Scientist: The target is an archaeal flavodoxin: MMTMNVLVVYYSRSGITRRVARDLASMMDADIEEIIDPTDRSGIIGYIRSVWHVVRNKEAPIRTPQNDPSTYDLVIIGTPVWGRKMSAPVRAYISQMRMLLPSVAYFCTMKGTGDISALEGMAQHAGKTPLAQITFSEQDVKKGAHASELEAFASVLKSAA

The starting minibinder is: QERPGPLTLRIDRRRDRRGLIYTLHIAVPANISPAAERIVRHLLASGARRNPDGSLSMDDEALRRFIA

Computed backbone of the complex, before any changes:
Amino acid sequence: MMTMNVLVVYYSRSGITRRVARDLASMMDADIEEIIDPTDRSGIIGYIRSVWHVVRNKEAPIRTPQNDPSTYDLVIIGTPVWGRKMSAPVRAYISQMRMLLPSVAYFCTMKGTGDISALEGMAQHAGKTPLAQITFSEQDVKKGAHASELEAFASVLKSAA
Amino acid sequence: QERPGPLTLRIDRRRDRRGLIYTLHIAVPANISPAAERIVRHLLASGARRNPDGSLSMDDEALRRFIA
């Protein structure tokens, strides 16, 4: 068991970010929490709505988080990237938990480009620069080819302990 | 004023006649937190090398040992 108490928090619409978050939590023996937007809709209309909210810097409604981030040594926050920005549910989580976040690390999942802009936006919104950050390609995650990036990220974060 | 910046990880993959070869690159900002400094020191002790621009690299052999 690691000496560091870790929480992985993520939002996922298509399951790509969820897969990374689950694998990471397993590698780090971490607690894991999905951010739930009860207004999420499936299908192409739901996707367009999600992207529209991101472009508008919206905070989605989210269910009350189950874990208190202040009880952890490290909170890892994961988001899909659309429109060069974090998802609206992740933006809302950070707003609600900002004063409770300990050390943080970020990851994002991305189809195209804009990861650096999104990660910078997360740091600005949280008011807290992460120890480390990384981007995962959606294509690599779908193929199961993300293992080396994930192992490196986990090992780097464990060396902060 | 300036905030400490994050360590940013990237893995490059290339094909060699012996298979896939991985290289870890870590961008290290000029100003980093004490916790990030501990990470950097640990990486250097684990076989990373510091590049002229301040970033770190781990070649395939070092990376495989590091994540094993």
């Amino acid at each position: 068991m690691m000496t560091m108490n870790v929480l992985v928090v993520y939002y996922s619409r298509s399951g790509i970010t969820r897969r990374v978050a689950r694998d990471l939590a397993s590698m780090m023996d971490a607690d894991i929490e999905e951010i739930i937007d009860p207004t999420d809709r499936s299908g192409i209309i739901g996707y367009i709505r999600s992207v529209w909210h991101v472009v508008r810097n919206k905070e989605a409604p989210i269910r009350t988080p189950q874990n208190d981030p202040s009880t952890y040594d490290l909170v890892i926050i994961g988001t899909p990237v659309w429109g060069r920005k974090m998802s609206a549910p992740v933006r809302a989580y950070i707003s609600q938990m900002r004063m409770l976040l300990p050390s943080v690390a970020y990851f994002c999942t991305m189809k195209g480009t804009g990861d650096i802009s999104a990660l910078e936006g997360m740091a600005q919104h949280a008011g807290k620069t992460p120890l480390a950050q990384i981007t995962f390609s959606e294509q690599d995650v779908k193929k199961g080819a993300h293992a080396s990036e994930l192992e490196a990220f986990a090992s780097v974060l464990k060396s902060a302990a | 004023q300036e905030r400490p910046g994050p360590l940013t990880l990237r893995i490059d993959r290339r094909r060699d006649r012996r298979g896939l070869i991985y290289t870890l690159h870590i961008a290290v900002p000029a100003n980093i937190s004490p916790a990030a400094e501990r990470i950097v020191r640990h990486l250097l002790a684990s076989g990373a090398r510091r590049n002229p621009d301040g970033s770190l690299s781990m070649d395939d052999e070092a990376l495989r040992r590091f994540i094993a």

Every structure and binding outcome here comes from computation rather than experiment.

Would the binder mutations N31R+A35Q likely compromise its hold on the target?

Colleague: Unlikely; the hold is predicted to tighten, and this mutant becomes the baseline. In the binder's first helix, Q35 keeps alanine's contact with target L131 and reaches a hydrogen bond to target S103. Loop position 31 makes no lasting contact either way, though its contribution cannot be separated out.

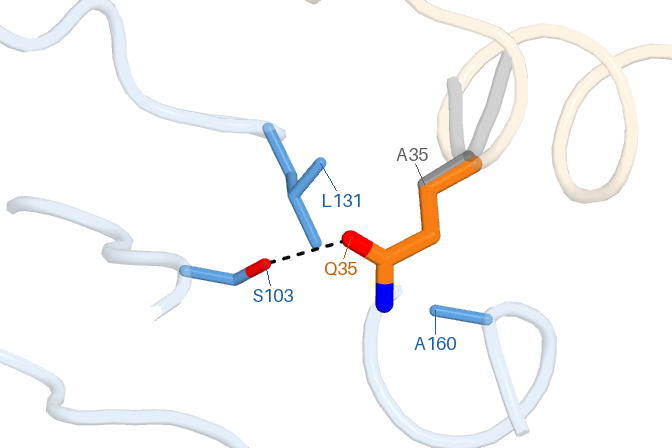
A35Q beside target S103, L131 and A160, with the old side chain gray, the new one orange and target residues blue. Only one of the repeated predictions is pictured each time, with dashes for its possible hydrogen bonds; the text follows the consensus of the predictions, so the two can differ.

Scientist: Give a verdict on R3P+Q35E: tighter, looser or the same?

Colleague: Looser, by prediction, so the baseline stays. Glutamate still rests against target L131 but loses the hydrogen bond to S103. Proline in the binder's opening loop also gives up a faint contact with target T129.

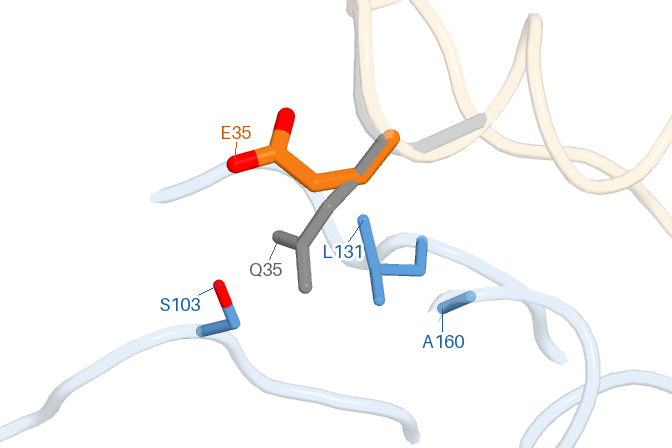
Q35E beside target S103, L131 and A160.

Scientist: After L7G+L9E, does the binder bind more or less avidly?

Colleague: Far less avidly, the predictions suggest, with no reliable placement on the target. Both leucines belong to the binder's first strand, which pairs backbone to backbone with target L131 and Q133. Their side chains cover target A132, I134, A152, F153 and V156. Glycine may loosen the strand, while glutamate would bury a charge in that nonpolar patch.

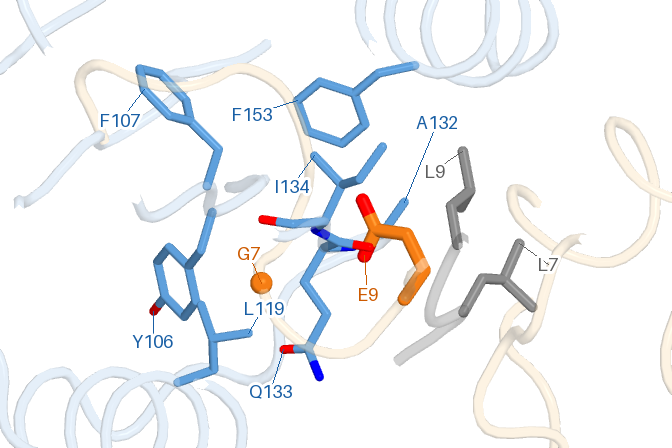
L7G+L9E overlaid on the earlier pose, near target A132, Q133, I134 and F153.

Scientist: Does the I11V+F66V mutant retain less affinity than the baseline?

Colleague: Yes, its predicted affinity is far lower. On the binder's first strand, V11 keeps target E149 but loses S148. In the second helix, F66 lies against target S155 and V156, whereas valine only grazes S155. Both shorter side chains probably leave gaps, despite a new contact between binder L43 and target V156.

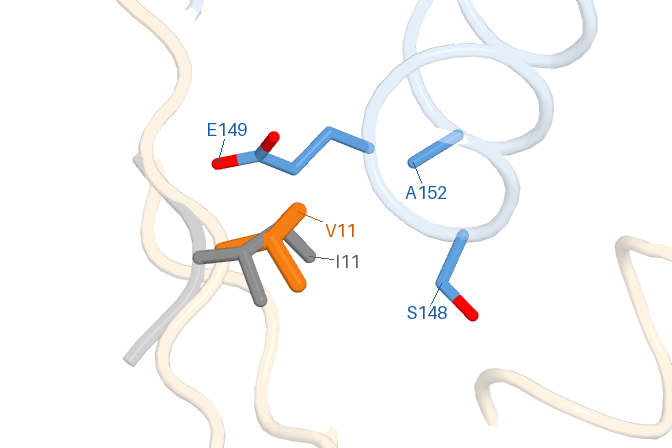
I11V beside target S148, E149 and A152.

Scientist: Would I11N+I39W likely compromise the hold?

Colleague: Yes, a severe loss is expected, and no dependable complex emerges. Binder I39, in the first helix, fits against target V156, S159 and A160, where tryptophan may be too bulky. Asparagine may also replace isoleucine poorly against target S148 and E149.

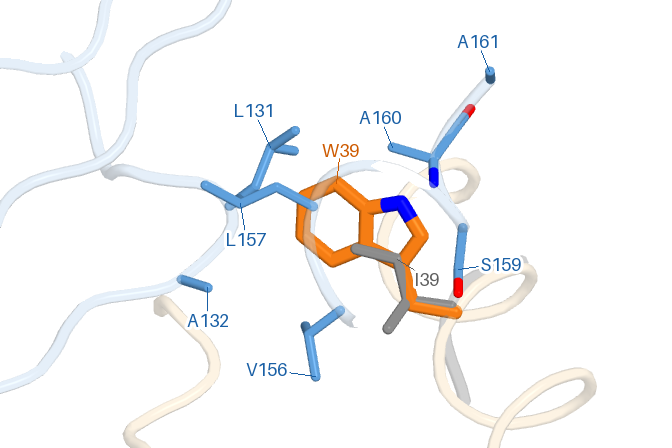
I39W overlaid on the earlier pose, near target V156, S159 and A160.

Scientist: What is the verdict on S33P?

Colleague: Tighter in the predictions, and it joins the baseline. Serine in this binder loop only brushes target L131, while proline settles against both T129 and L131. Its ring plausibly adds nonpolar contact and stiffens the loop. Binder Q35 also gains target A160, although binder I11 loses target S148 and binder R13 loses its salt bridge to target E149.

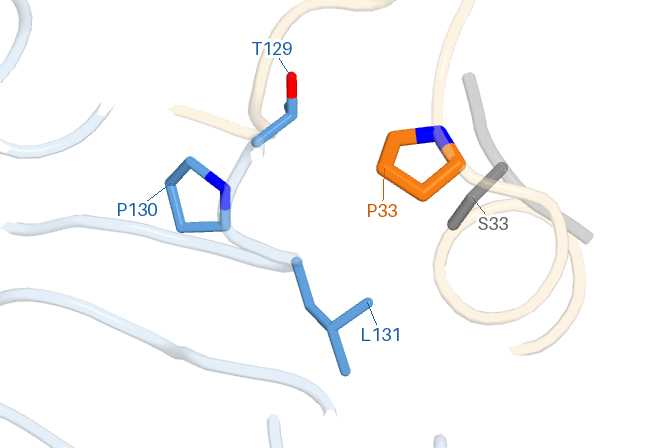
S33P beside target T129, P130 and L131.

Scientist: After Y22E+H42V, is binding more or less avid?

Colleague: More avid, as modelled, so both mutations carry forward. On the binder's second strand, E22 hydrogen-bonds to target S148, which tyrosine simply leans against. In the first helix, V42 keeps histidine's contact with target S159. Binder L9, I11 and R13 also regain target A152, S148 and E149, respectively. The first strand may be better seated, but neither mutation can take sole credit.

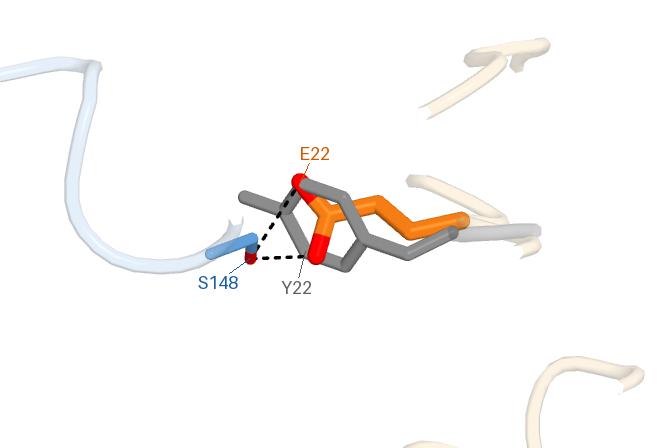
Y22E beside target S148.

Scientist: Does R3G+F66Y retain less affinity than this baseline?

Colleague: No, computed affinity is about the same, and the baseline stands. Tyrosine preserves the ring's contact with target S155 and V156, adding hydrogen bonds to their backbones and to S159. Glycine drops a marginal contact with target T129. The new bonds may merely replace bonds to water.

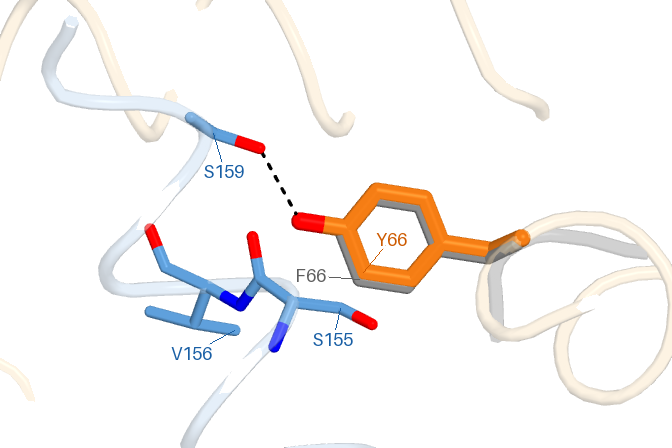
F66Y beside target S155, V156 and S159.

Scientist: Would L9V+I39V likely weaken the hold?

Colleague: Unlikely; the predicted hold hardly changes, and neither mutation is kept. Binder V9 retains the backbone pairing and target I134 and V156, but loses A152 and F153. Binder V39 loses target V156. Smaller side chains seem tolerable here when they stay nonpolar.

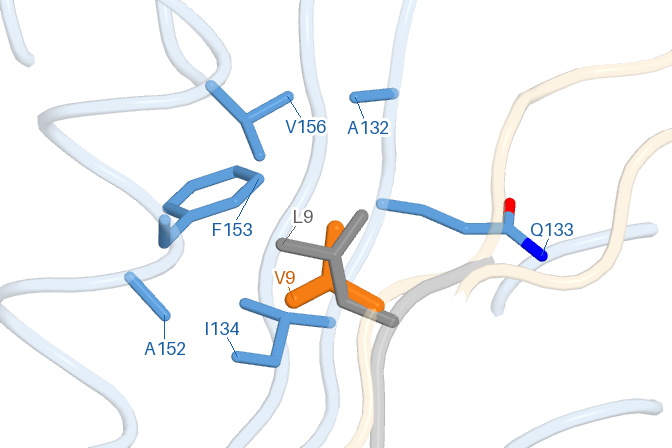
L9V beside target I134, A152, F153 and V156.

Scientist: Is L7R+R13Q tighter, looser or the same?

Colleague: Far looser by prediction, with no trustworthy bound arrangement. Arginine brings a long, charged side chain to where leucine meets target A132. Farther along the binder strand, neutral glutamine cannot form the salt bridge to target E149. Either could contribute.

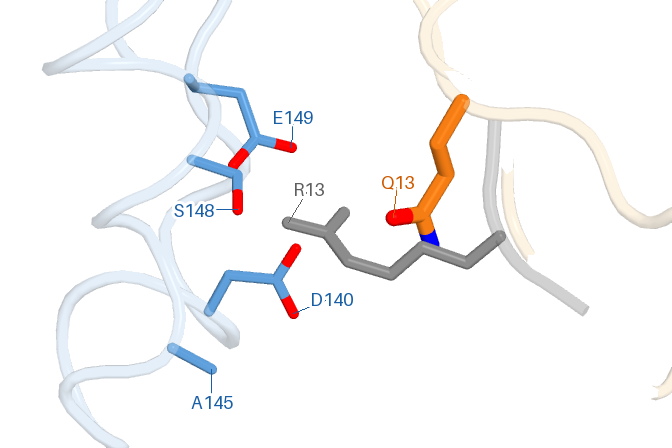
R13Q overlaid on the earlier pose, near target D140, A145 and E149.

Scientist: Does V42T+F66I bind more or less avidly?

Colleague: Less avidly, the modelling suggests. Threonine keeps the contact with target S159, but isoleucine reaches only S155 and loses V156. Binder P33 also loses target L131. As with F66V, removing the aromatic ring is a plausible cause.

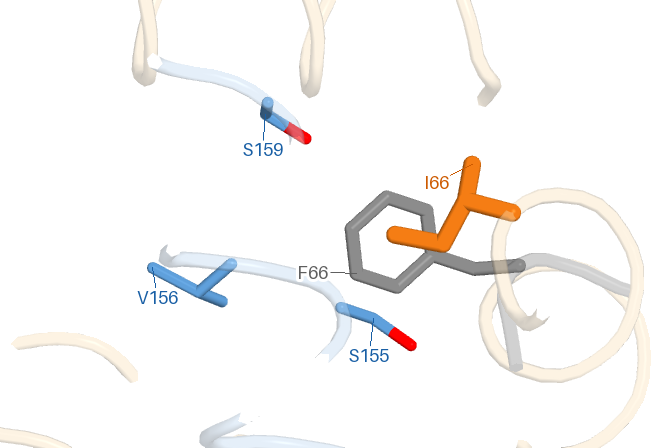
F66I beside target S155, V156 and S159.

Scientist: Does R13K alone retain less affinity?

Colleague: No, predicted affinity is about level, so arginine stays. Lysine keeps the salt bridge to target E149, adds another to D140 and hydrogen-bonds to the A145 backbone. These extras bring no evident gain, suggesting that either positive side chain serves this acidic patch.

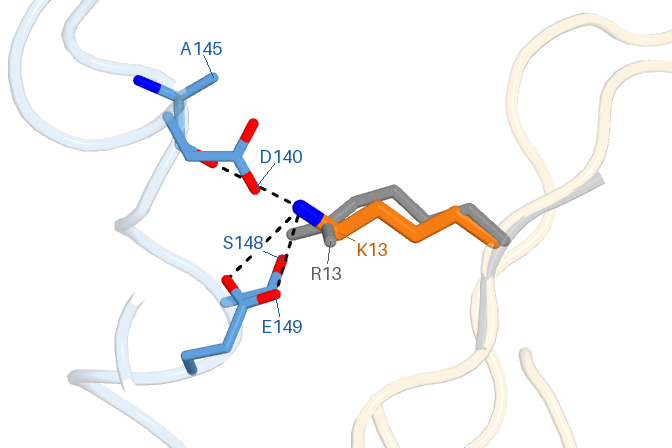
R13K beside target D140, A145 and E149.

Scientist: Would R13K+R38G likely compromise the hold?

Colleague: Unlikely; the hold is expected to stay much the same, and the baseline is unchanged. Lysine again engages target E149 and A145. Glycine, in the binder's first helix, removes arginine's packing against target A160 and A161 and its hydrogen bonds to their backbones. Those contacts at the target's chain end appear dispensable.

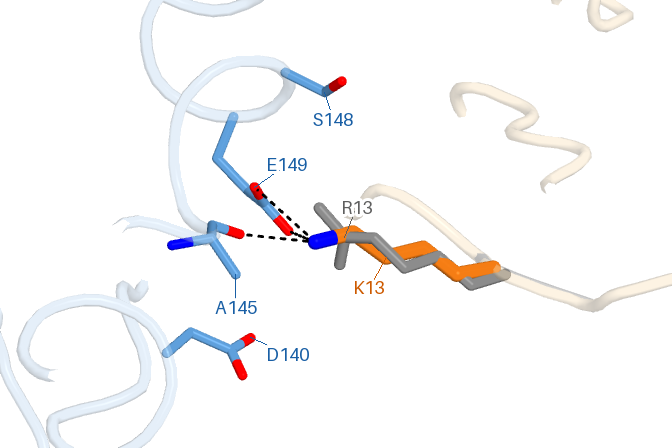
R13K, from the double mutant, beside target D140, A145 and E149.

Scientist: Your verdict on R38V+F66R?

Colleague: Looser, as computed. Binder V38 gives up target A160 and A161 and only skims S159. Binder R66 trades the ring's contacts with target S155 and V156 for a hydrogen bond to S159. Since glycine is tolerated at 38, the lost ring seems the likelier cause.

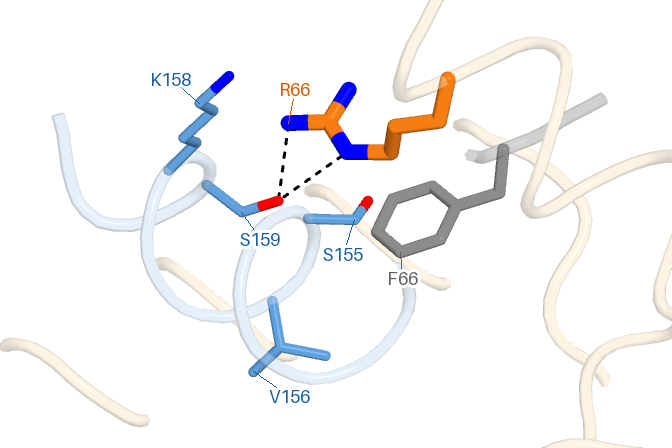
F66R beside target S155, V156, K158 and S159.

Scientist: After P4D+L7F, is binding more or less avid?

Colleague: Much less avid in the predictions, which cannot place the binder with confidence. In the opening loop, binder P4 hydrogen-bonds through its backbone to target T129, and aspartate may leave that loop floppier. Phenylalanine, though nonpolar, may crowd the strand pairing around target A132.

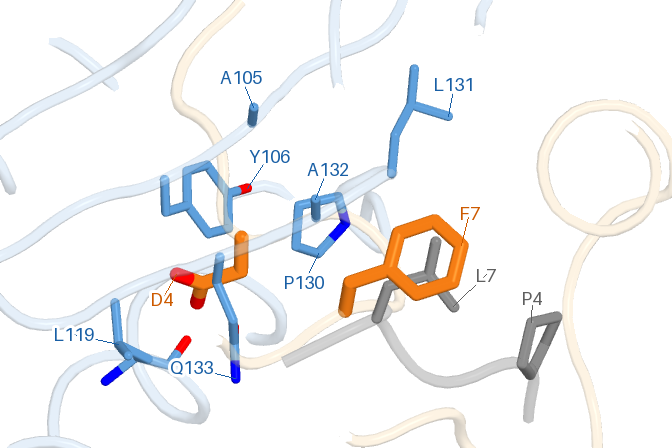
P4D+L7F overlaid on the earlier pose, near target P130, L131, A132 and Q133.

Scientist: Does L9F+R38K retain less affinity than the baseline?

Colleague: Yes, far less is predicted. Binder F9 keeps the backbone pairing and most of leucine's contacts, exchanging target A152 for A132. Binder K38 shifts its hydrogen bonding to the backbone of target S159. Meanwhile, binder P6, L24 and I39 each lose a contact, while L43 and I67 gain some. The larger ring may push the interface out of alignment, though the contacts alone don't explain so large a drop.

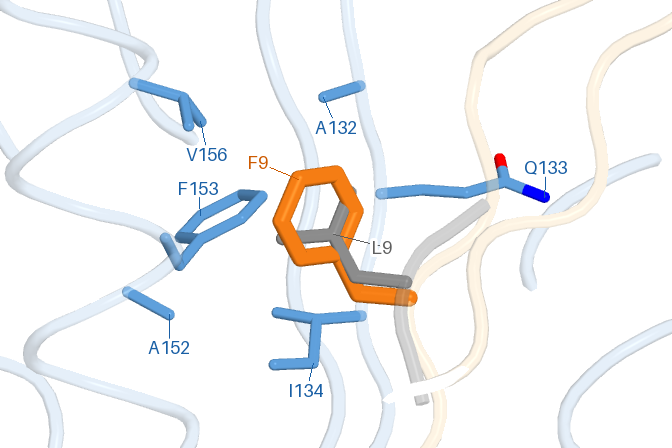
L9F beside target A132, I134, F153 and V156.

Scientist: Would L9N+R13Q likely compromise the hold?

Colleague: Yes, the modelled hold is far weaker, and the binder's position is uncertain. Asparagine is close to leucine in size but would set a polar amide against target I134, F153 and V156. Glutamine again removes the charge facing target E149.

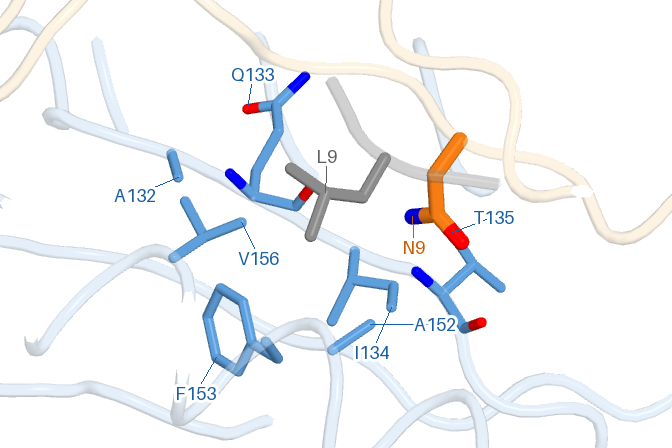
L9N overlaid on the earlier pose, near target I134, F153 and V156.

Scientist: And P6V+L9S: tighter, looser or the same?

Colleague: Far looser by prediction, without a convincing complex. Binder P6 nestles against target T129, P130 and Q133 just before the first strand, and valine may not preserve that shape. Serine is probably too small and polar for the patch that leucine covers.

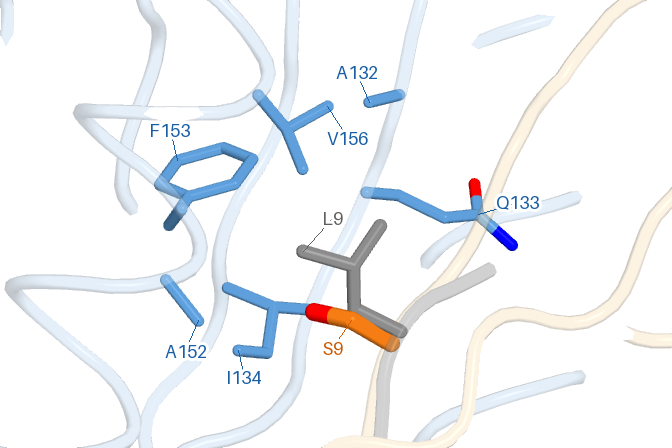
L9S overlaid on the earlier pose, near target I134, F153 and V156.

Scientist: Which design comes out best overall?

Colleague: The one carrying Y22E+N31R+S33P+A35Q+H42V, predicted to bind far better than the start: QERPGPLTLRIDRRRDRRGLIETLHIAVPARIPPQAERIVRVLLASGARRNPDGSLSMDDEALRRFIA

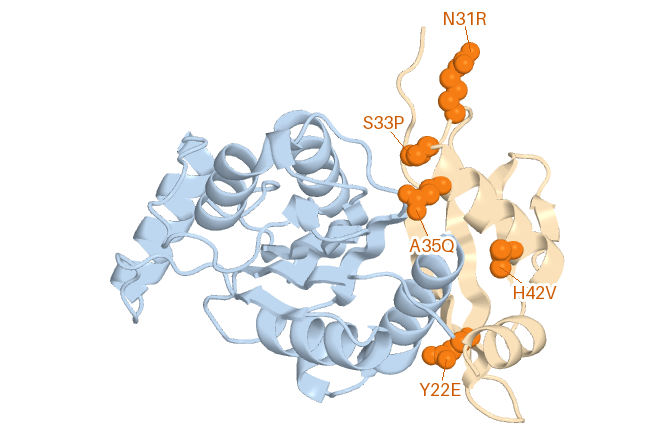
The final complex, with the target pale blue, the binder pale orange and the mutated side chains as orange spheres.

Scientist: So what does this target want from a binder?

Colleague: The predictions favor a strand paired with the backbone of target L131 and Q133, with leucine at binder position 7 and leucine or valine at 9 facing target I134 and V156. Against the target helix, they favor isoleucine at binder 11, a modest aliphatic side chain at 39 and an aromatic ring at 66, plus arginine or lysine at 13 opposite target E149.

Around that core, they favor proline at binder 33 against target T129 and L131, the only gain traced to a single mutation. Binder Q35 and E22, which hydrogen-bond to target S103 and S148, each belong to a favorable pair, while binder R38 appears optional.

The predictions argue against polar, charged or aromatic side chains at binder 9, against glycine, arginine or phenylalanine at 7, and against tryptophan at 39 or losing the ring at 66. Each of those cautions is inferred from paired mutations.